# A nanobody against a recombinase fold, one substitution at a time

A tryptophan projected from a strand of the target, lying between a flexible-looking acidic loop and a short stretch of helix. The target was a Rhodobacterales protein containing a resolvase/invertase-type recombinase catalytic domain, possibly represented here by one domain alone. The binder was a nanobody, numbered sequentially rather than by an antibody scheme. All structures were predicted, and every outcome came from comparing computed interfaces, with nothing measured.

Target sequence: MSIIWGYILEAPGRPPLAKQREVMRALGVDMSEFGTCWHDKITKGSTRPRSQLTGRNDLLLAVMEGDKVVIAAPLCLGLSERDAAWLLAELAERKVEVTVNGDLDTIKPGDDHSDMLRRVASAHNVHHVRVAKAKARAKSK

Starting nanobody: EVQLVESGGGLVQTGDSLRLSCAASGSVSTFPLSAWFRQAPGKQRELVARVDRGGSASYADFAKVRFTISRDTAKQTVYLQMSSLRPEDTAVYYCAVASRSEFYWGQGTQVTVSS

Structure prediction before any mutation:
Amino acid sequence: MSIIWGYILEAPGRPPLAKQREVMRALGVDMSEFGTCWHDKITKGSTRPRSQLTGRNDLLLAVMEGDKVVIAAPLCLGLSERDAAWLLAELAERKVEVTVNGDLDTIKPGDDHSDMLRRVASAHNVHHVRVAKAKARAKSK
Amino acid sequence: EVQLVESGGGLVQTGDSLRLSCAASGSVSTFPLSAWFRQAPGKQRELVARVDRGGSASYADFAKVRFTISRDTAKQTVYLQMSSLRPEDTAVYYCAVASRSEFYWGQGTQVTVSS
């Protein structure tokens, strides 16, 4: 028996909720009232992901070997590169298949994580540059 | 809103059996996950067994041979039959149901296995 779980992270720089829900439905996550999609929302920057992402913590309690987890984009794995890498390691330890950004980015138990970790790093670097540019423009008039 | 009440815990000896019960105030078959967790002193809460909406059961490695989860939807009750109990099974056992970013937990029932 396996369950297909979804995880939605609403935070600055991540895809809009509607886009993330679309990915969840397309990959077989039950999005109904009693479905299998966990959800966190962070409206400002956060320095404590392990205590603040309670939906993600509950996902980690719920999964068993053979389950699948669907995530809409590399930035949705966590609030930082280190946080995202931590989640990938936790899911790998539990022998859970992870799909990020559709079928092309599926990581099965035992697979090498190098490509996904590079994409996570790149996504966070791009996000940090965008935030820095936005702050610079807000200060300059 | 769901309330869960566990019962059936106690002090037993190595090799004994126990049956834990979890009575729910609502429909347990509605939830995609009905489960038993346990938490030993100084350890994190861990999944023991779960049953999905269709009635299929899954078990943690330590439980696969010795424990059986079942569900009686007519009585809105989830059971954990534990056999060949060992001292390392000593823990507070929690019943839980989960869906869409929410766990509903019981208060827990203590199981203590003496050597």

At the outset, the nanobody's CDR3 lay against that tryptophan, W38. CDR1 met the target's W5 and F34, CDR2 reached its M1, D30 and D67, and framework residues covered its L61 and M64. Each trial made one substitution in the current lead, initially this starting design.

## L to G at position 33

The calculation strongly disfavored L to G at position 33. This CDR1 leucine had rested against the target's W5, and with glycine no reliable binding arrangement was predicted. Removing the side chain probably left a hydrophobic patch uncovered and may have loosened the loop.

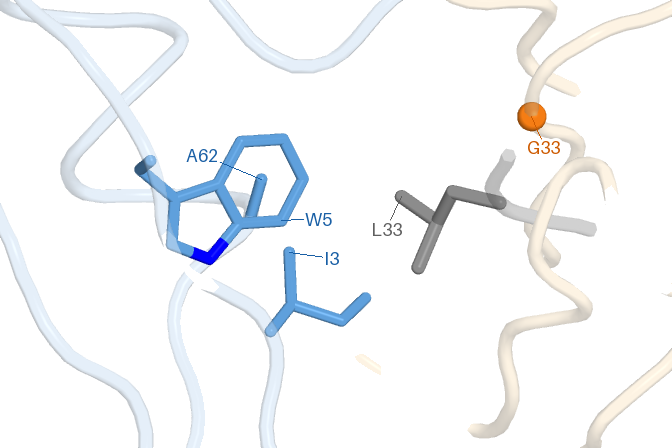
L to G at position 33 beside target I3, W5 and A62, with the old side chain gray, the new residue orange and the target blue. Each close-up shows one of several predicted models, with close polar atoms joined by dashes; the description keeps to bonds found in a majority of the models.

## E to R at position 102

E to R at position 102 was favored, and the variant became the current lead. Both side chains only grazed the target's W38 from CDR3, so the local contact did not explain the gain. Elsewhere, the binder's L33 reached target I3 and its F37 reached target A62, while its P32 and R100 lost packing against target T36 and E33, respectively.

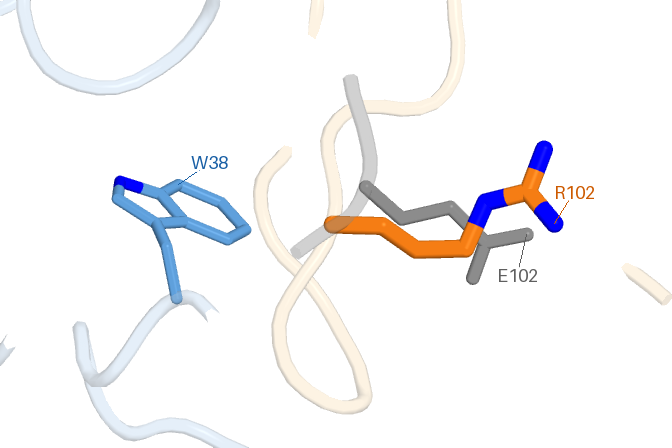
E to R at position 102, with target W38.

## Y to N at position 59

In CDR2, Y to N at position 59 was disfavored. Tyrosine and asparagine alike hardly met the target's M64, and the new contacts with target I3 and A62 disappeared. The ring may have supported the nanobody's own structure, an indirect role that the contacts could not establish.

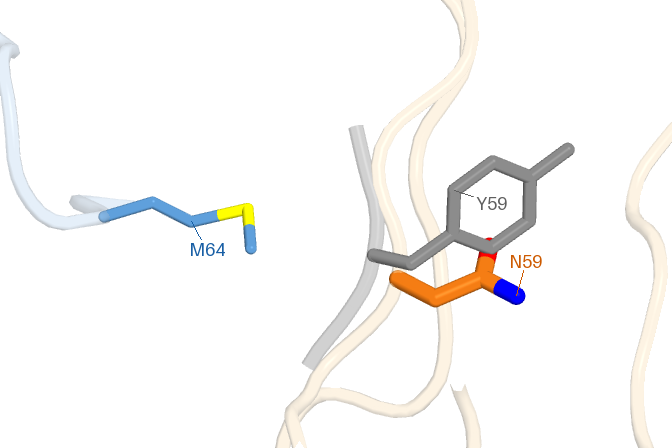
Y to N at position 59, with target M64.

## S to L at position 101

The calculation disfavored S to L at position 101. The CDR3 serine had formed a hydrogen bond to the backbone of target C37, whereas leucine merely leaned on that residue. A backbone polar group on a strand suits a small hydroxyl, and nonpolar contact was apparently a poor replacement.

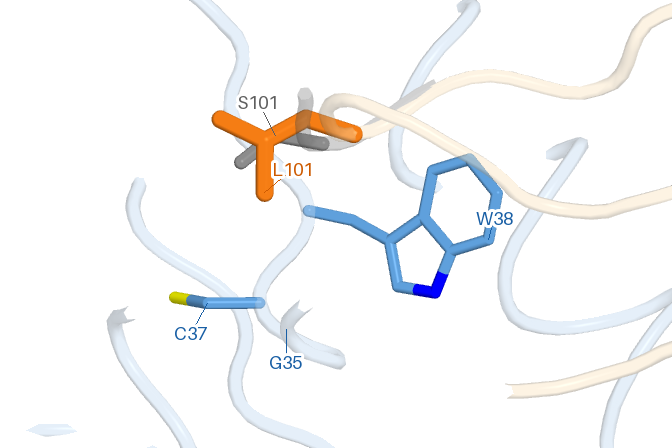
S to L at position 101, with target G35, C37 and W38.

## F to L at position 103

F to L at position 103 left the calculation essentially indifferent, and phenylalanine was retained. Its ring had lain against the target's W38, D58 and A62. Leucine kept W38 and D58, exchanged A62 for L61, and added a hydrogen bond from its backbone to D58. This CDR3 position therefore seemed to accept an aliphatic hydrophobe as well as an aromatic one.

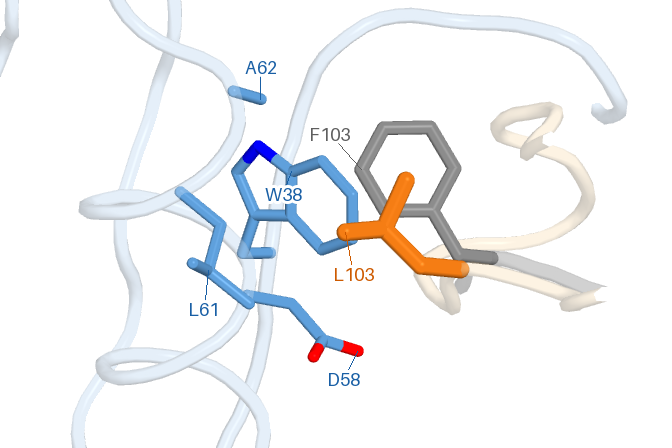
F to L at position 103, with target W38, D58, L61 and A62.

## R to Q at position 50

R to Q at position 50 was heavily disfavored. The CDR2 arginine had lain along the target's I3 and M64, donated a hydrogen bond to the backbone of its A62 and formed a salt bridge with its D67. With glutamine, the complex could not be modelled with confidence. Shorter and uncharged, it presumably could not both cross the nonpolar surface and pair with the carboxylate.

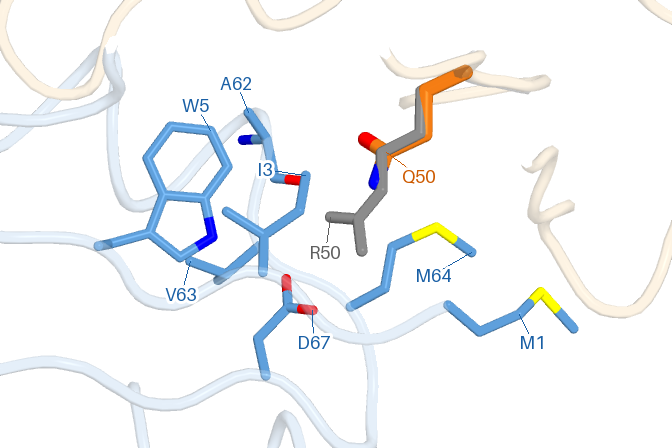
R to Q at position 50, with the variant laid onto the earlier design's pose beside target M1, I3, W5, A62, V63, M64 and D67.

## R to I at position 102

The calculation disfavored R to I at position 102 by a wide margin. Isoleucine brushed the target's W38 as lightly as arginine had, while the binder's L33 and F37 lost target I3 and A62. A branched hydrophobe thus found no additional packing here, though the size of the penalty remained unexplained.

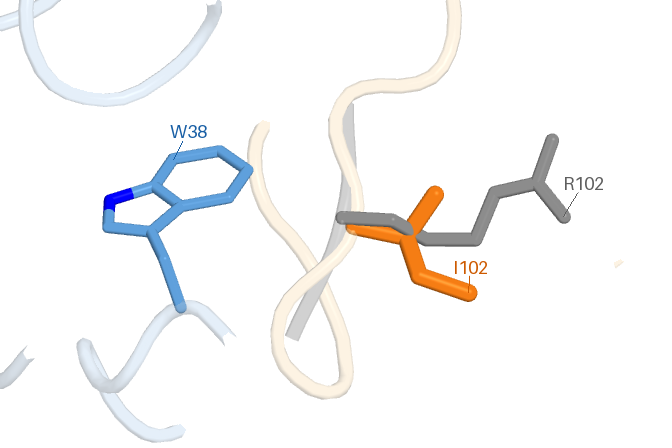
R to I at position 102, with target W38.

## S to G at position 99

S to G at position 99 was favored and joined R102 in the current lead. Serine had only skimmed the target's E33, and glycine skimmed E33 and F34. The larger changes lay around it: binder R100 packed against target E33, binder S101 against target W38, and binder R53 regained a hydrogen bond to the backbone of target F34. Glycine's small size and backbone freedom plausibly let CDR3 settle closer.

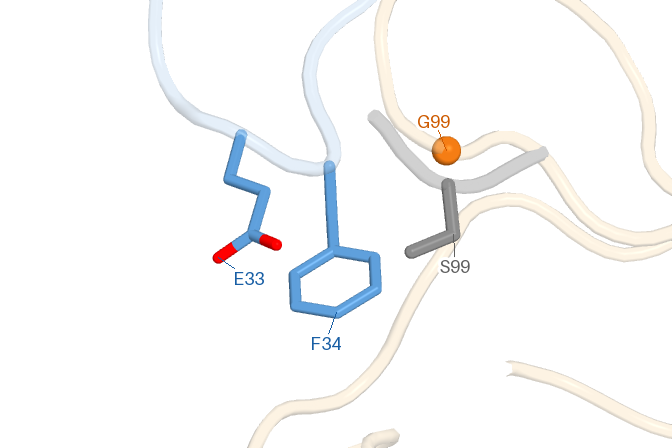
S to G at position 99, with target E33 and F34.

## R to Y at position 53

R to Y at position 53 was neither favored nor disfavored to any clear degree, and arginine stayed. Tyrosine made no persistent contact with the target, giving up both a salt bridge to its D30 and the hydrogen bond to its F34 backbone. These CDR2 interactions may have been worth little because water competes well for exposed polar groups.

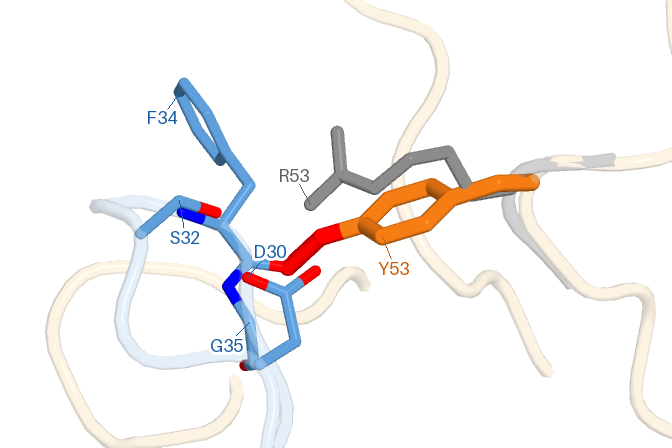
R to Y at position 53, with target D30, S32, F34 and G35.

## L to P at position 33

The calculation disfavored L to P at position 33. Leucine had covered the target's I3 and W5, but proline only grazed its F34. CDR3 also lost hydrogen bonds to the backbones of target E33 and C37, although binder W105 gained one to target D58. As with glycine, the likely fault was too little reach toward the hydrophobic strand.

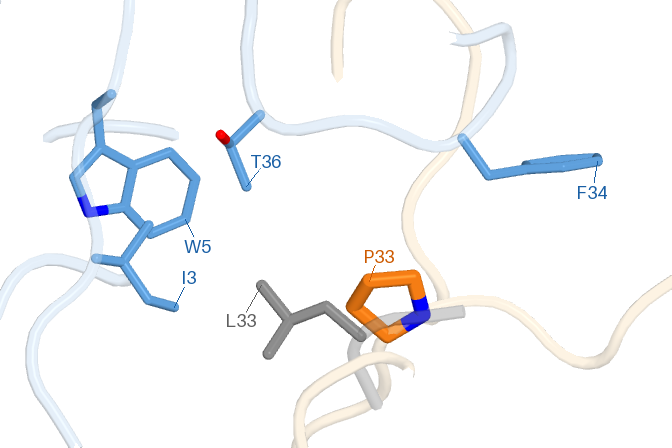
L to P at position 33, with target I3, W5, F34 and T36.

## V to L at position 28

V to L at position 28 was disfavored as well. The CDR1 valine had been in marginal contact with target F34, and leucine had no lasting partner. Binder T30 and F31 now packed against F34, but contacts with target I3 and A62 were lost, as was the backbone hydrogen bond between binder R100 and target E33. The larger side chain may have rearranged CDR1 at the expense of the remaining interface.

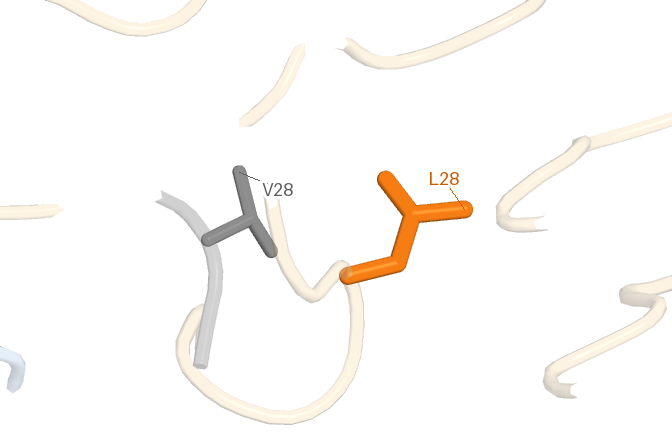
V to L at position 28, with the old binder laid onto the new pose and no target residue near enough to be drawn.

## T to D at position 30

T to D at position 30 was strongly disfavored by the calculation. Threonine had just touched the target's F34, whereas aspartate pressed against it, and both L33 and R50 of the binder lost target I3. A carboxylate is a poor partner for a phenyl ring, especially on an acidic loop, which may explain why closer contact from CDR1 did not help.

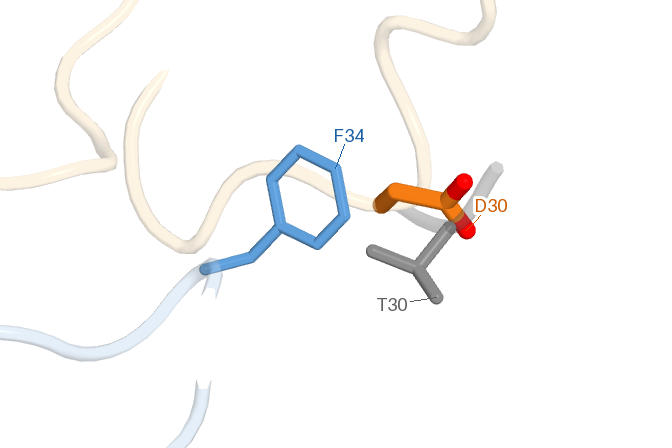
T to D at position 30, with target F34.

## R to K at position 102

The calculation sharply disfavored R to K at position 102. Both residues lay at the fringe of the target's W38 and D58. With lysine, contacts to target I3 and A62 were lost, along with binder R100's backbone hydrogen bond to target E33. Positive charge alone evidently did not account for the preference for arginine. Its flat guanidinium group may have mattered, but no direct contact showed how.

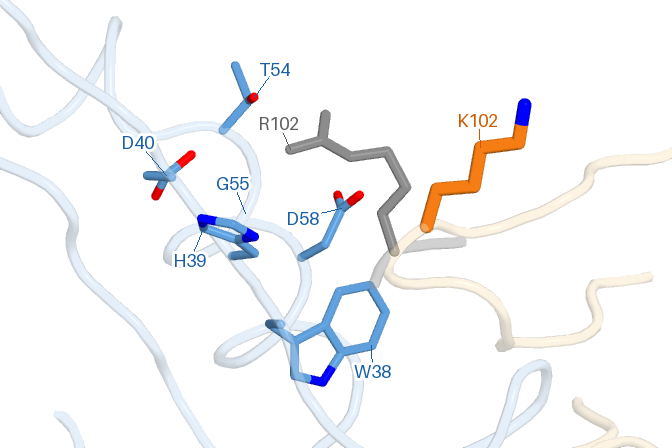
R to K at position 102, with target W38, H39, D40, T54, G55 and D58.

## F to Y at position 103

F to Y at position 103 was disfavored. Tyrosine met the same target residues as phenylalanine, W38, D58 and A62, while binder F37 lost its contact with A62. The added hydroxyl gained no hydrogen bond to the target. Since leucine had been tolerated, the cost probably came from placing a polar tip in a nonpolar space.

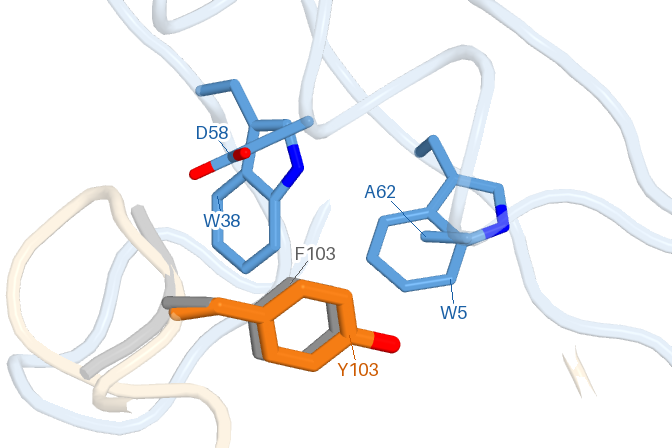
F to Y at position 103, with target W5, W38, D58 and A62.

## S to Q at position 101

The calculation disfavored S to Q at position 101. Glutamine packed against target H39 and hydrogen-bonded to it, but abandoned serine's bond to the C37 backbone and its contact with target W38. Both longer replacements had now lost that backbone bond, suggesting that the position needed short reach as well as polarity.

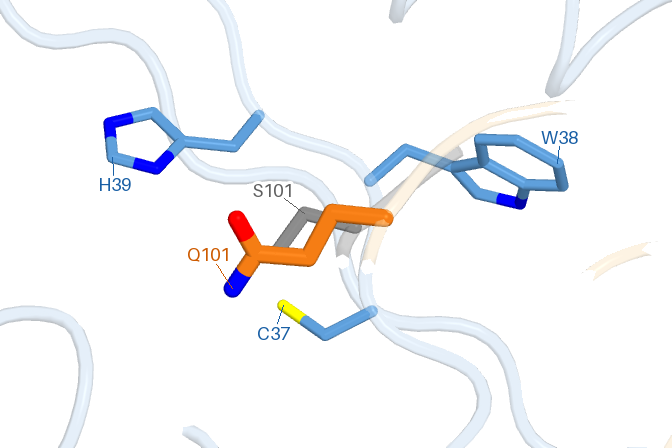
S to Q at position 101, with target C37, W38 and H39.

## The resulting design

The best design carried E to R at position 102 and S to G at position 99. The calculation favored it greatly over the start and predicted its interface with confidence.

Final nanobody: EVQLVESGGGLVQTGDSLRLSCAASGSVSTFPLSAWFRQAPGKQRELVARVDRGGSASYADFAKVRFTISRDTAKQTVYLQMSSLRPEDTAVYYCAVAGRSRFYWGQGTQVTVSS

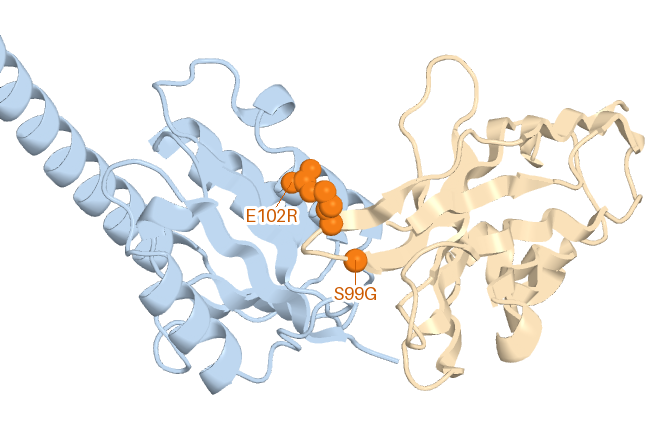
The whole final complex, with the target pale blue, the binder pale orange and the side chains that differ from the start as orange spheres.

## What this target wanted from a binder

The predictions favored two anchors: leucine at binder position 33, long enough to cover target I3 and W5, and arginine at binder position 50, spanning nonpolar surface to reach target D67. The framework's F37, L47 and W105 covered target L61, A62 and M64, though these were never varied.

In CDR3, they favored glycine at 99, a small hydroxyl at 101 for the target's C37 backbone, arginine specifically at 102, and phenylalanine or leucine at 103 against target W38. The salt bridge from binder position 53 appeared dispensable.

The calculation argued against shortening either anchor, lengthening binder residue 101, adding a hydroxyl at 103, or placing an acid beside target F34. It also disfavored leucine at binder position 28, asparagine at 59, and lysine or isoleucine at 102, all at sites that scarcely met the target.